Editing a nanobody against a cupin domain-containing protein

The starting design is a nanobody that lays CDR3 across the strands and loops of a cupin domain-containing protein from Actinomycetota, while CDR1 and CDR2 meet a helix and the loop after it. All structures and outcomes here are computed predictions, plausible but untested by experiment.

Target sequence: MAEYTVVKISEVADQAANLGHDPEQFEIRFLRNDLGCEHCGVSLARYSPGFAADGHSHNQQEEIYLLVSGRAQALVGENEVVELEPWTAIRVPPETPRALRGVGEEDAIFVKIGAPNTGPGDGRGVPEGFGWQD

Starting nanobody: AVQLQASGGGFVQPGGSLRLSCAASGFTFSYAIINWFRQAPGKEREFVSEIKVAGGSTYYADSVKGRFTISRDNSKNTVYLQMNSLRAEDTATYYCAKKGFDIDGRNSWYYWGQGTQVTVSS

Structure prediction before any mutation:
């Protein structure tokens, strides 16, 4: 009976292309299944400089984005822009629309955390008018 | 912002054919996963077809397999749905959509385009 699980993130496949993103612009590695998590999800994401993801929200899942290196911005709620620097975390309640983008000259590297594990159907798009304004 | 414009709908007799187009802008199209859905009056919106770049994969609802073909032209940022052997039950508003995913890739959602009406009537 294993009491813990260790995963080297470098050995977890980048799913960007499988999920419809250009691997040169974006990288995403999902750790939940490899770790055997029961209650939360964890992923590593890389945003190249200038890459902006489309936004989303959730019904139940709260999310935390921890920026580990590079510079980034979060777009939240009614298009409020929040500047992020390394070793900064932002928590987003489930229903708040949110999107991230890399800024500056370096890749932005995030650890993303979400809980609870909700099963299918928790994710949603964003309301009309949500989006980067520049 | 994600922009998707479906077109090419119309009136057609049973057994006929139509080709729908979905013009895309506001995102990197060449890797995007694009779906077709349809909705008949009084019914839930239902999945029709999906095209994804990874693995060169296309996928179809059972009700349309062998009759509909999804394709893409990256030089025109456009996805097509070729609909052959049309039946009355194919009458619906057809929508194209870009697929999005949550942090563990298990939940998906859609960014919807405007629909185009297809009417199959004798």
């Amino acid at each position: 009976m294993a009491e813990y699980t260790v995963v080297k993130i470098s050995e977890v496949a980048d799913q960007a292309a499988n999920l419809g993103h250009d691997p040169e612009q974006f990288e995403i590695r999902f750790l939940r299944n490899d770790l055997g998590c029961e209650h939360c999800g964890v992923s590593l994401a890389r945003y190249s400089p200038g890459f902006a993801a489309d936004g989303h929200s959730h019904n139940q899942q709260e999310e935390i984005y921890l920026l580990v290196s590079g510079r980034a911005q979060a777009l939240v709620g009614e298009n409020e822009v929040v500047e992020l620097e390394p070793w900064t975390a932002i928590r987003v309640p489930p229903e708040t629309p949110r999107a991230l983008r890399g800024v500056g000259e370096e890749d932005a590297i995030f650890v993303k955390i979400g809980a609870p594990n909700t099963g299918p159907g928790d994710g949603r798009g964003v309301p009309e008018g949500f989006g980067w304004q520049d | 912002a994600v922009q998707l414009q479906a077109s090419g709908g119309g009136f057609v007799q049973p057994g006929g054919s139509l080709r729908l187009s979905c013009a895309a802008s506001g995102f990197t199209f060449s890797y995007a996963i694009i779906n077709w859905f349809r909705q008949a009056p009084g019914k839930e919106r239902e999945f029709v077809s999906e095209i994804k770049v990874a693995g060169g994969s296309t996928y179809y609802a059972d009700s349309v397999k062998g009759r509909f073909t999804i394709s893409r032209d990256n030089s025109k940022n456009t996805v097509y749905l070729q609909m052959n052997s049309l039946r009355a039950e194919d009458t619906a508003t057809y929508y194209c959509a870009k697929k999005g995913f949550d942090i563990d890739g298990r939940n998906s959602w859609y960014y919807w385009g405007q629909g185009t009406q297809v009417t199959v009537s004798s």

Numbering is sequential along each chain. In CDR3, I103 rests on the target's strands, F101 touches target L19, and K98 and D104 form salt bridges with target D54 and R32, respectively. Edits always refer to the nanobody and are made on the current lead, initially this design.

Step 1 combines Y31R and D104W. Y31 lies along target G20 to P23, and D104 pairs with target R32. The calculation disfavors the variant and gives no reliable pose. Losing either the aromatic packing or the charge pair could be responsible.

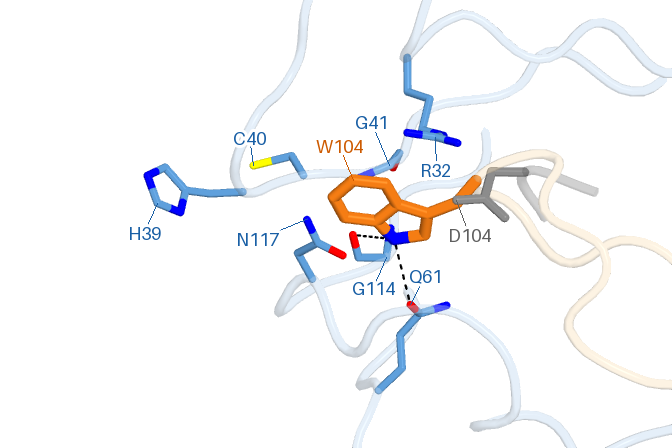
D104W near target R32 and G41, with the old side chain gray, the new one orange and target residues blue. Each close-up shows one of several predicted models, with close polar atoms joined by dashes; the text follows the consensus of the predictions, so the two can differ.

Step 2 makes Y31L, D104P, R106K and Y111W. Besides the two positions just described, R106 sits against target R32, and Y111 touches target D54 and hydrogen bonds to the target G55 backbone. This set is strongly disfavored. No dependable pose emerges, though proline could plausibly distort CDR3.

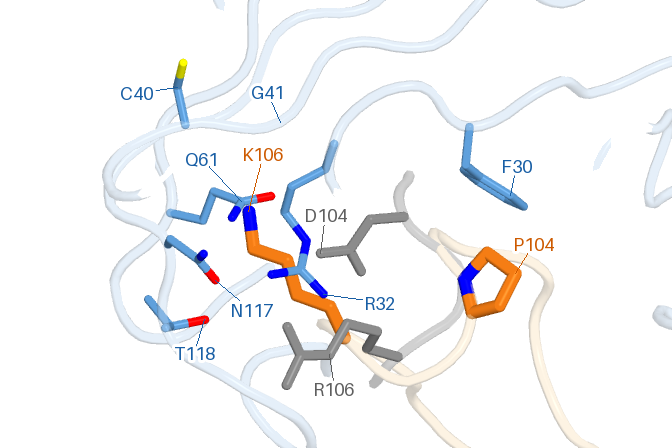
R106K and D104P near target F30 and R32.

Step 3 pairs K52L with R106Y. K52 hydrogen bonds to target N18, while R106 lies beside the similarly charged target R32. The calculation strongly disfavors the pair. Placement is uncertain, but leucine's inability to make lysine's hydrogen bonds may contribute.

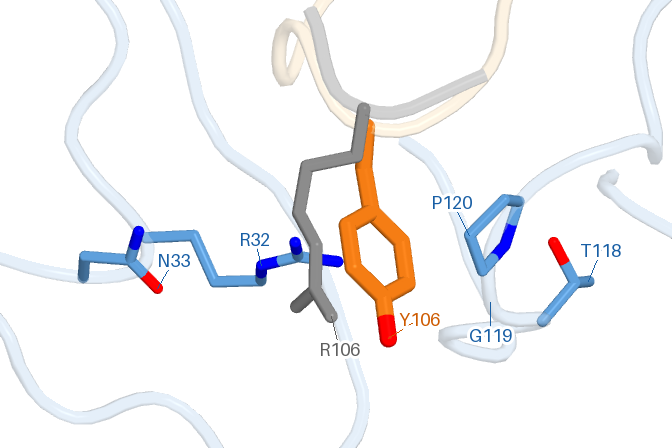
R106Y near target R32 and N33.

Step 4 tries G105D and N107E. G105 grazes target F30, and N107 touches target P120 and hydrogen bonds to target T118 and G121. The result is strongly disfavored, with no trustworthy pose. Two more acids may strain a loop already carrying D102 and D104.

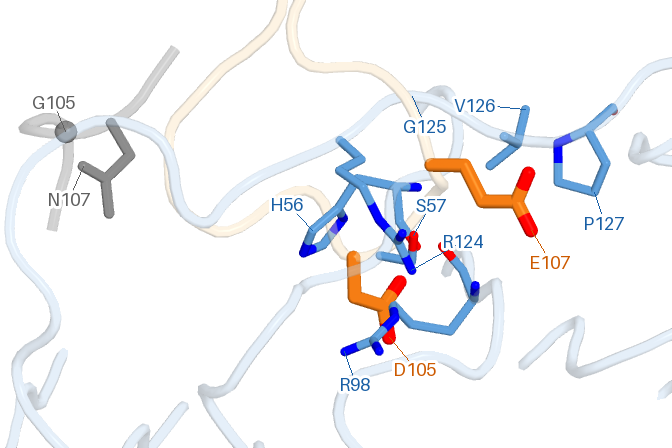
N107E and G105D laid onto the earlier pose, with target H56, R98 and R124.

Step 5 makes D102G and N107S. D102 only brushes target F30 and H58, while N107 holds its hydrogen bonds to the target's T118 loop. The calculation strongly favors this pair, which becomes the current lead. Both new residues touch the target lightly. Binder V2 and T28 gain packing on target D54 and Q25, while I103 loses a backbone hydrogen bond to target S43 and D104 loses its salt bridge. These contacts do not explain the gain. Removing a charge or freeing the backbone may help, but neither edit is isolated.

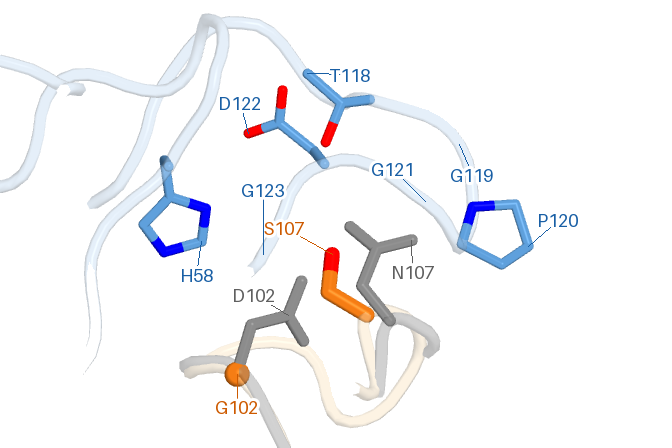
N107S and D102G with target H58, T118 and P120.

Step 6 introduces R106E and W109F. R106 adjoins target R32, and W109 spreads over target H56, G123 and R124. This is strongly disfavored and cannot be placed reliably. Glutamate might be expected to suit R32, but the pair also gives up tryptophan's broad surface, a possible cost.

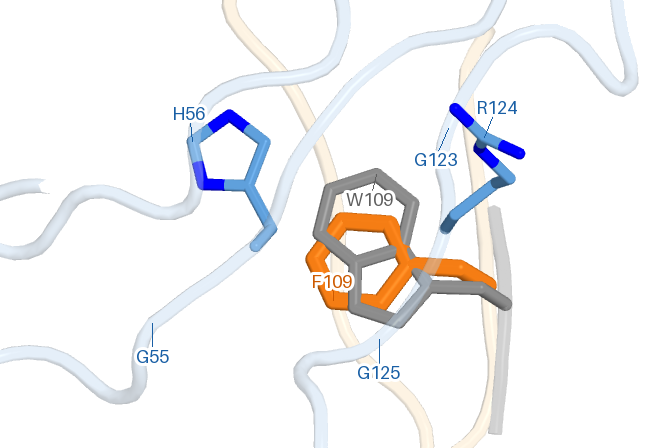
W109F beside target H56, G123 and R124.

Step 7 joins A32S, at a residue skimming target G20, to R106Y, beside target R32. The calculation strongly disfavors it, leaving the pose unresolved. R106Y has now appeared in two losing pairs, which casts suspicion on it without proving anything.

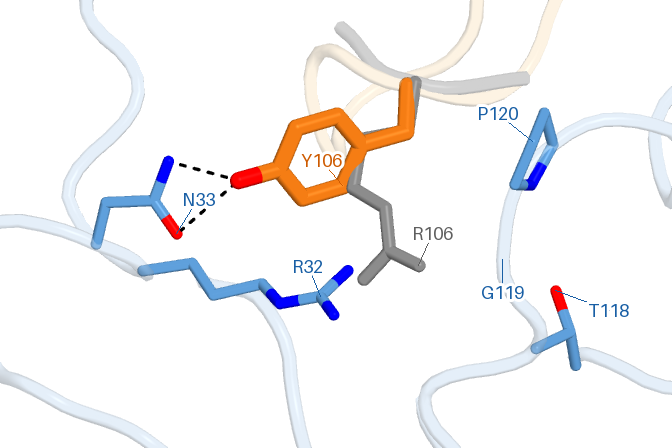
R106Y with target R32, N33 and P120.

Step 8 combines G105D, near target F30, with Y111N, whose tyrosine covers target D54 and G55. The combination is strongly disfavored. No clear pose results, but asparagine probably cannot replace the ring's packing, and position 105 may need glycine's flexibility.

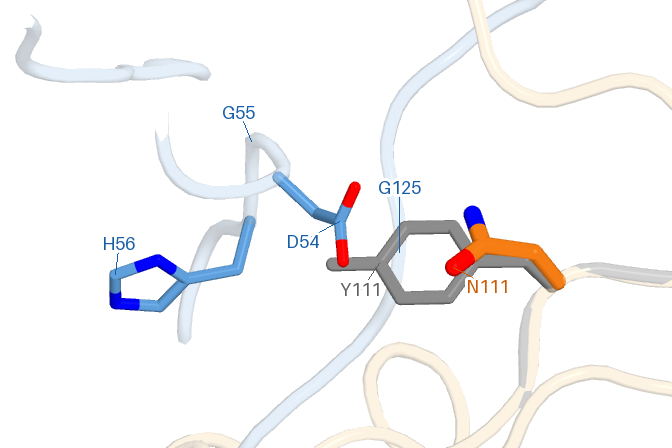
Y111N laid onto the earlier pose, beside target D54 and G55.

Step 9 makes K52R, I103L, S107Y and S108P. K52 bonds to target N18, and I103 contacts target E63, K112 and I113. S107 skims the target's T118 loop, and S108 shares a backbone hydrogen bond with target P120. The set is favored by the calculation and carried forward. R52 bonds to the N18 backbone, while L103 keeps the strand contacts, adds target G41 and restores the S43 bond. Y107 lies on target T118 to P120, and P108 makes no lasting contact. Fuller CDR3 packing may outweigh some lost CDR1 packing, although the credit cannot be divided.

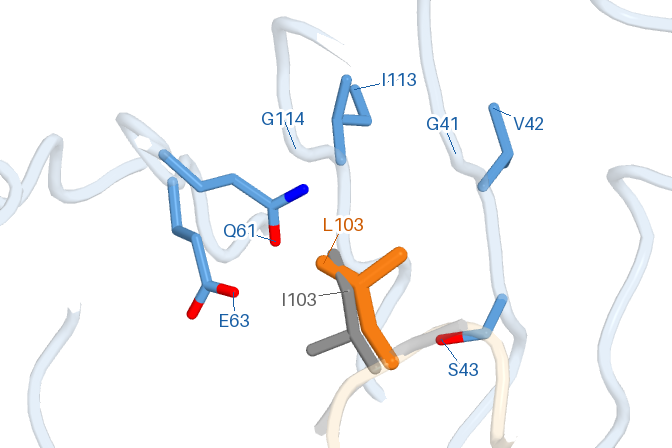
I103L among target G41, S43, E63 and I113.

Step 10 makes V53G and G55D in CDR2, where neither residue steadily touches the target. The calculation favors the pair, and both join the current lead. The new residues also stay out of contact, but binder A54 between them now meets target A17, suggesting that the loop settles differently.

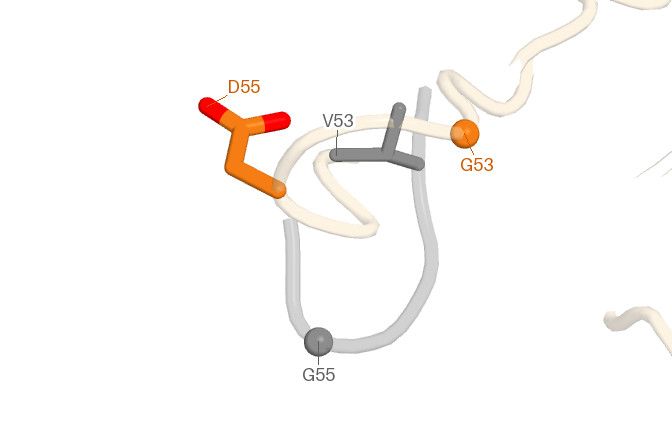
V53G and G55D, with no target residue close enough to draw.

Step 11 applies R52K, D55G, G102D and R106D. R52 bonds to target N18, D55 has no steady partner, G102 grazes target F30, and R106 neighbors target R32. The variant is strongly disfavored and lacks a credible pose. It undoes parts of three favored steps, so R106D cannot be singled out.

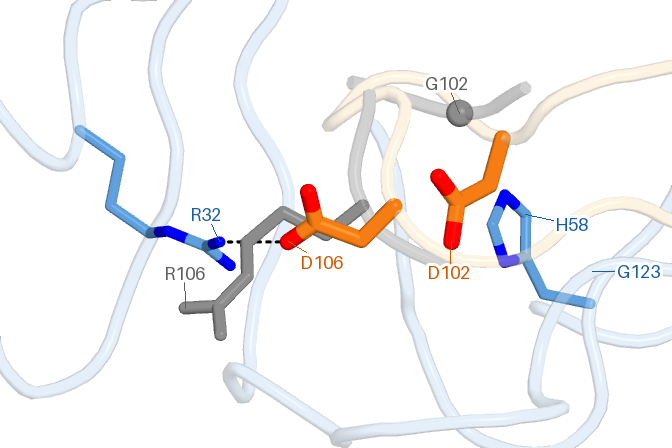
R106D and G102D with target R32 and H58.

Step 12 tries R52K, L103I, R106D and Y107G, at residues facing target N18, the strands, R32 and the T118 loop, respectively. The calculation strongly disfavors them. I103 still packs, but K52 loses N18, D106 forms no salt bridge with R32, and G107 hardly reaches target P120. Binder A54 also leaves target A17. Several accumulated losses probably explain the drop.

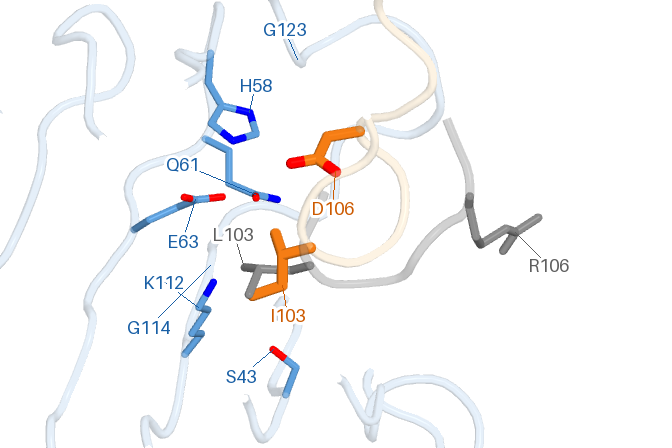
L103I and R106D with target S43, H58 and E63.

Step 13 pairs L103I with D104G. In the current lead, L103 sits on the strands and D104 again bridges to target R32. This pair is strongly disfavored. I103 retains the packing and the bond to target S43, whereas G104 only brushes target F30 and R32, making loss of the acid the likelier cause.

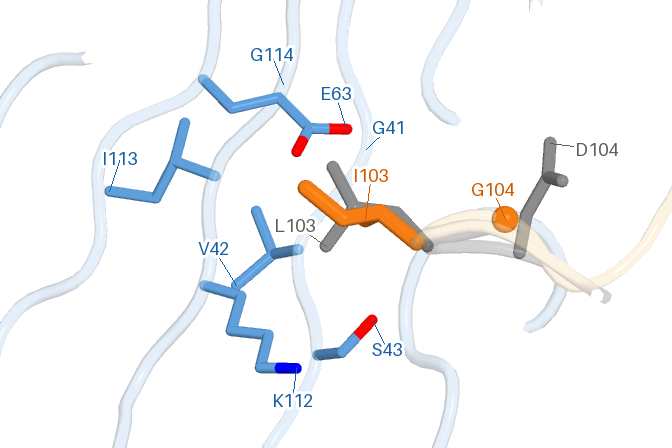
L103I and D104G near target G41, S43 and K112.

Step 14 makes L103K and W109N, replacing residues that rest on target E63, K112 and I113 and on target H56, G123 and R124. The calculation strongly disfavors the change. The pose shifts, with K103 reaching target Q61 and pairing with E63, N109 out of steady contact, and binder K98 losing target D54. The new salt bridge apparently cannot repay those losses.

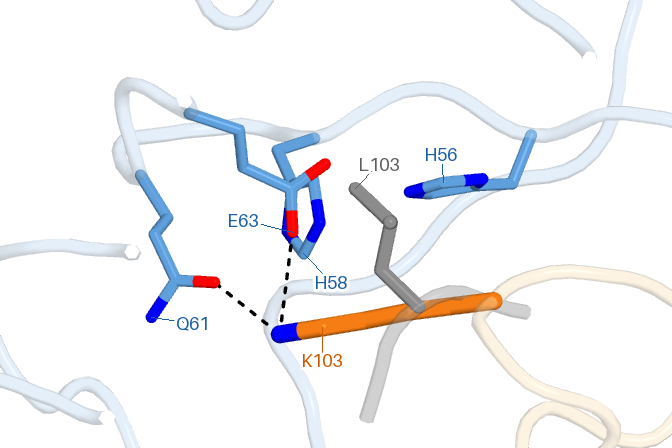
L103K near target Q61 and E63, with the old binder laid onto the new pose.

Step 15 edits the same two packing residues with L103S and W109E. The outcome is strongly disfavored, and the docking is uncertain. Both edits remove nonpolar surface, which likely leaves their target patches poorly covered.

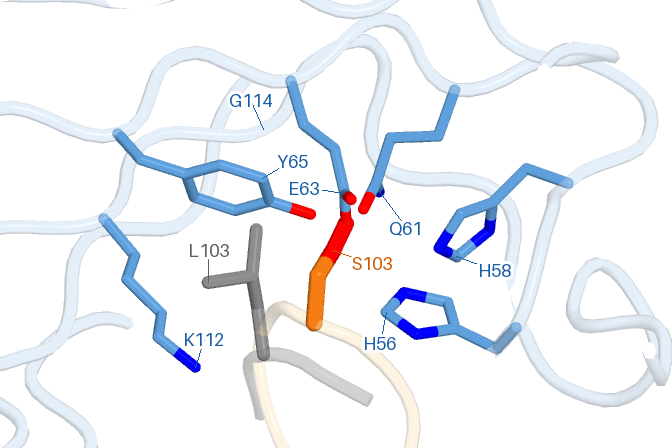
L103S near target E63, Y65 and K112.

Step 16 uses L103V and D104I, changing the strand contact and the partner of target R32. The calculation disfavors this variant. V103 keeps the packing without the bond to target S43, and I104 rests on target G41. That contact may partly offset the missing salt bridge.

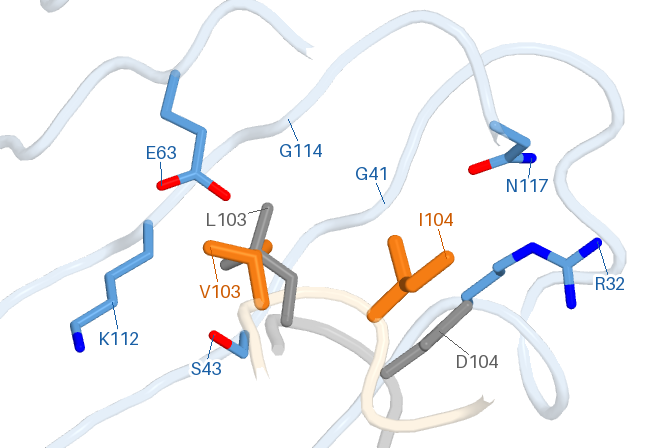
L103V and D104I with target R32, G41 and S43.

Step 17 combines D104T and Y111H. D104 pairs with target R32, and Y111 covers target D54, G55 and G125. Together they are strongly disfavored. T104 only grazes R32, H111 has no stable contact, and binder V2 and Y107 lose some packing. Weakening two anchors may loosen the wider interface.

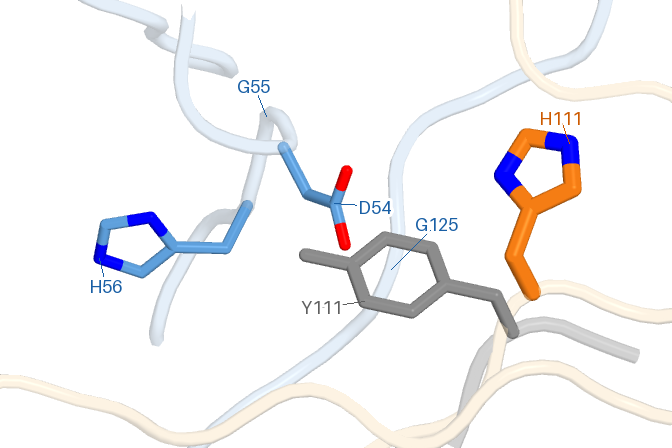
Y111H beside target D54, G55 and G125.

Step 18 makes I33E, D104E, G105R and R106K. I33 lies on target L19 and G20, G105 skims target L19 and F30, and D104 and R106 sit by target R32. The calculation strongly disfavors the set. E104 preserves the salt bridge, but E33 gives up the packing and K106 has no steady partner. R105 bonds to target N18 as binder R52 lets go. An acid facing nonpolar L19 is one plausible cost.

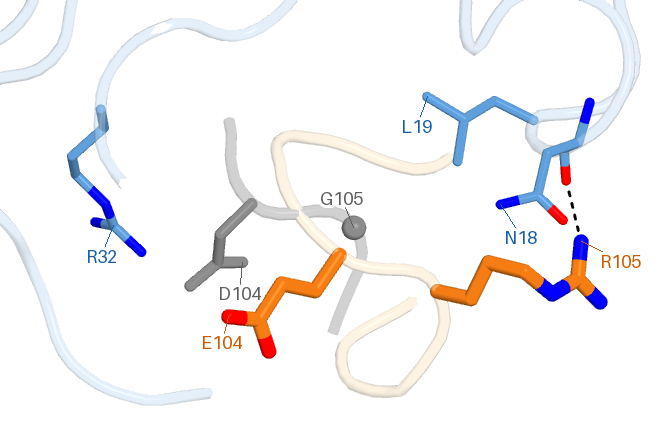
G105R and D104E with target N18 and R32, the old binder laid onto the new pose.

The best design is the lead from step 10, strongly favored over the start and with a confidently predicted interface. It carries K52R, V53G, G55D, D102G, I103L, N107Y and S108P.

Final nanobody: AVQLQASGGGFVQPGGSLRLSCAASGFTFSYAIINWFRQAPGKEREFVSEIRGADGSTYYADSVKGRFTISRDNSKNTVYLQMNSLRAEDTATYYCAKKGFGLDGRYPWYYWGQGTQVTVSS

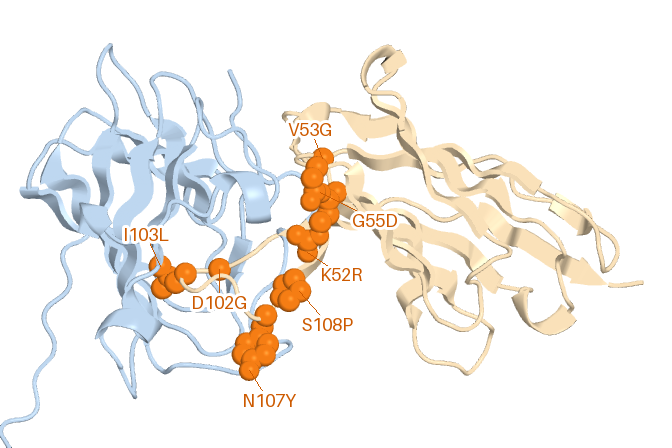
The final complex, with the target pale blue, the binder pale orange and side chains that differ from the start as orange spheres.

Against this target, the predictions favor an interface carried by CDR3. They prefer an aliphatic residue such as leucine at binder 103 against the strands, and large aromatics at 107, 109 and 111 over the target's T118 loop, H56 and D54. Binder K98 and D104 supply charges complementary to target D54 and R32. Around target N18 to P23, the preferred design keeps Y31, I33 and F101 for packing and a long hydrogen bond donor at 52. Glycine at 102 and the edited CDR2 loop also belong to favored combinations, perhaps through loop shape.

The predictions argue against polar replacements at 103 and 109, giving up D104 or Y111, and adding acids to CDR3. Every variant replacing R106 is also disfavored, despite its like charge beside target R32. Because all edits come in groups, these preferences are firmer for combinations than for single residues.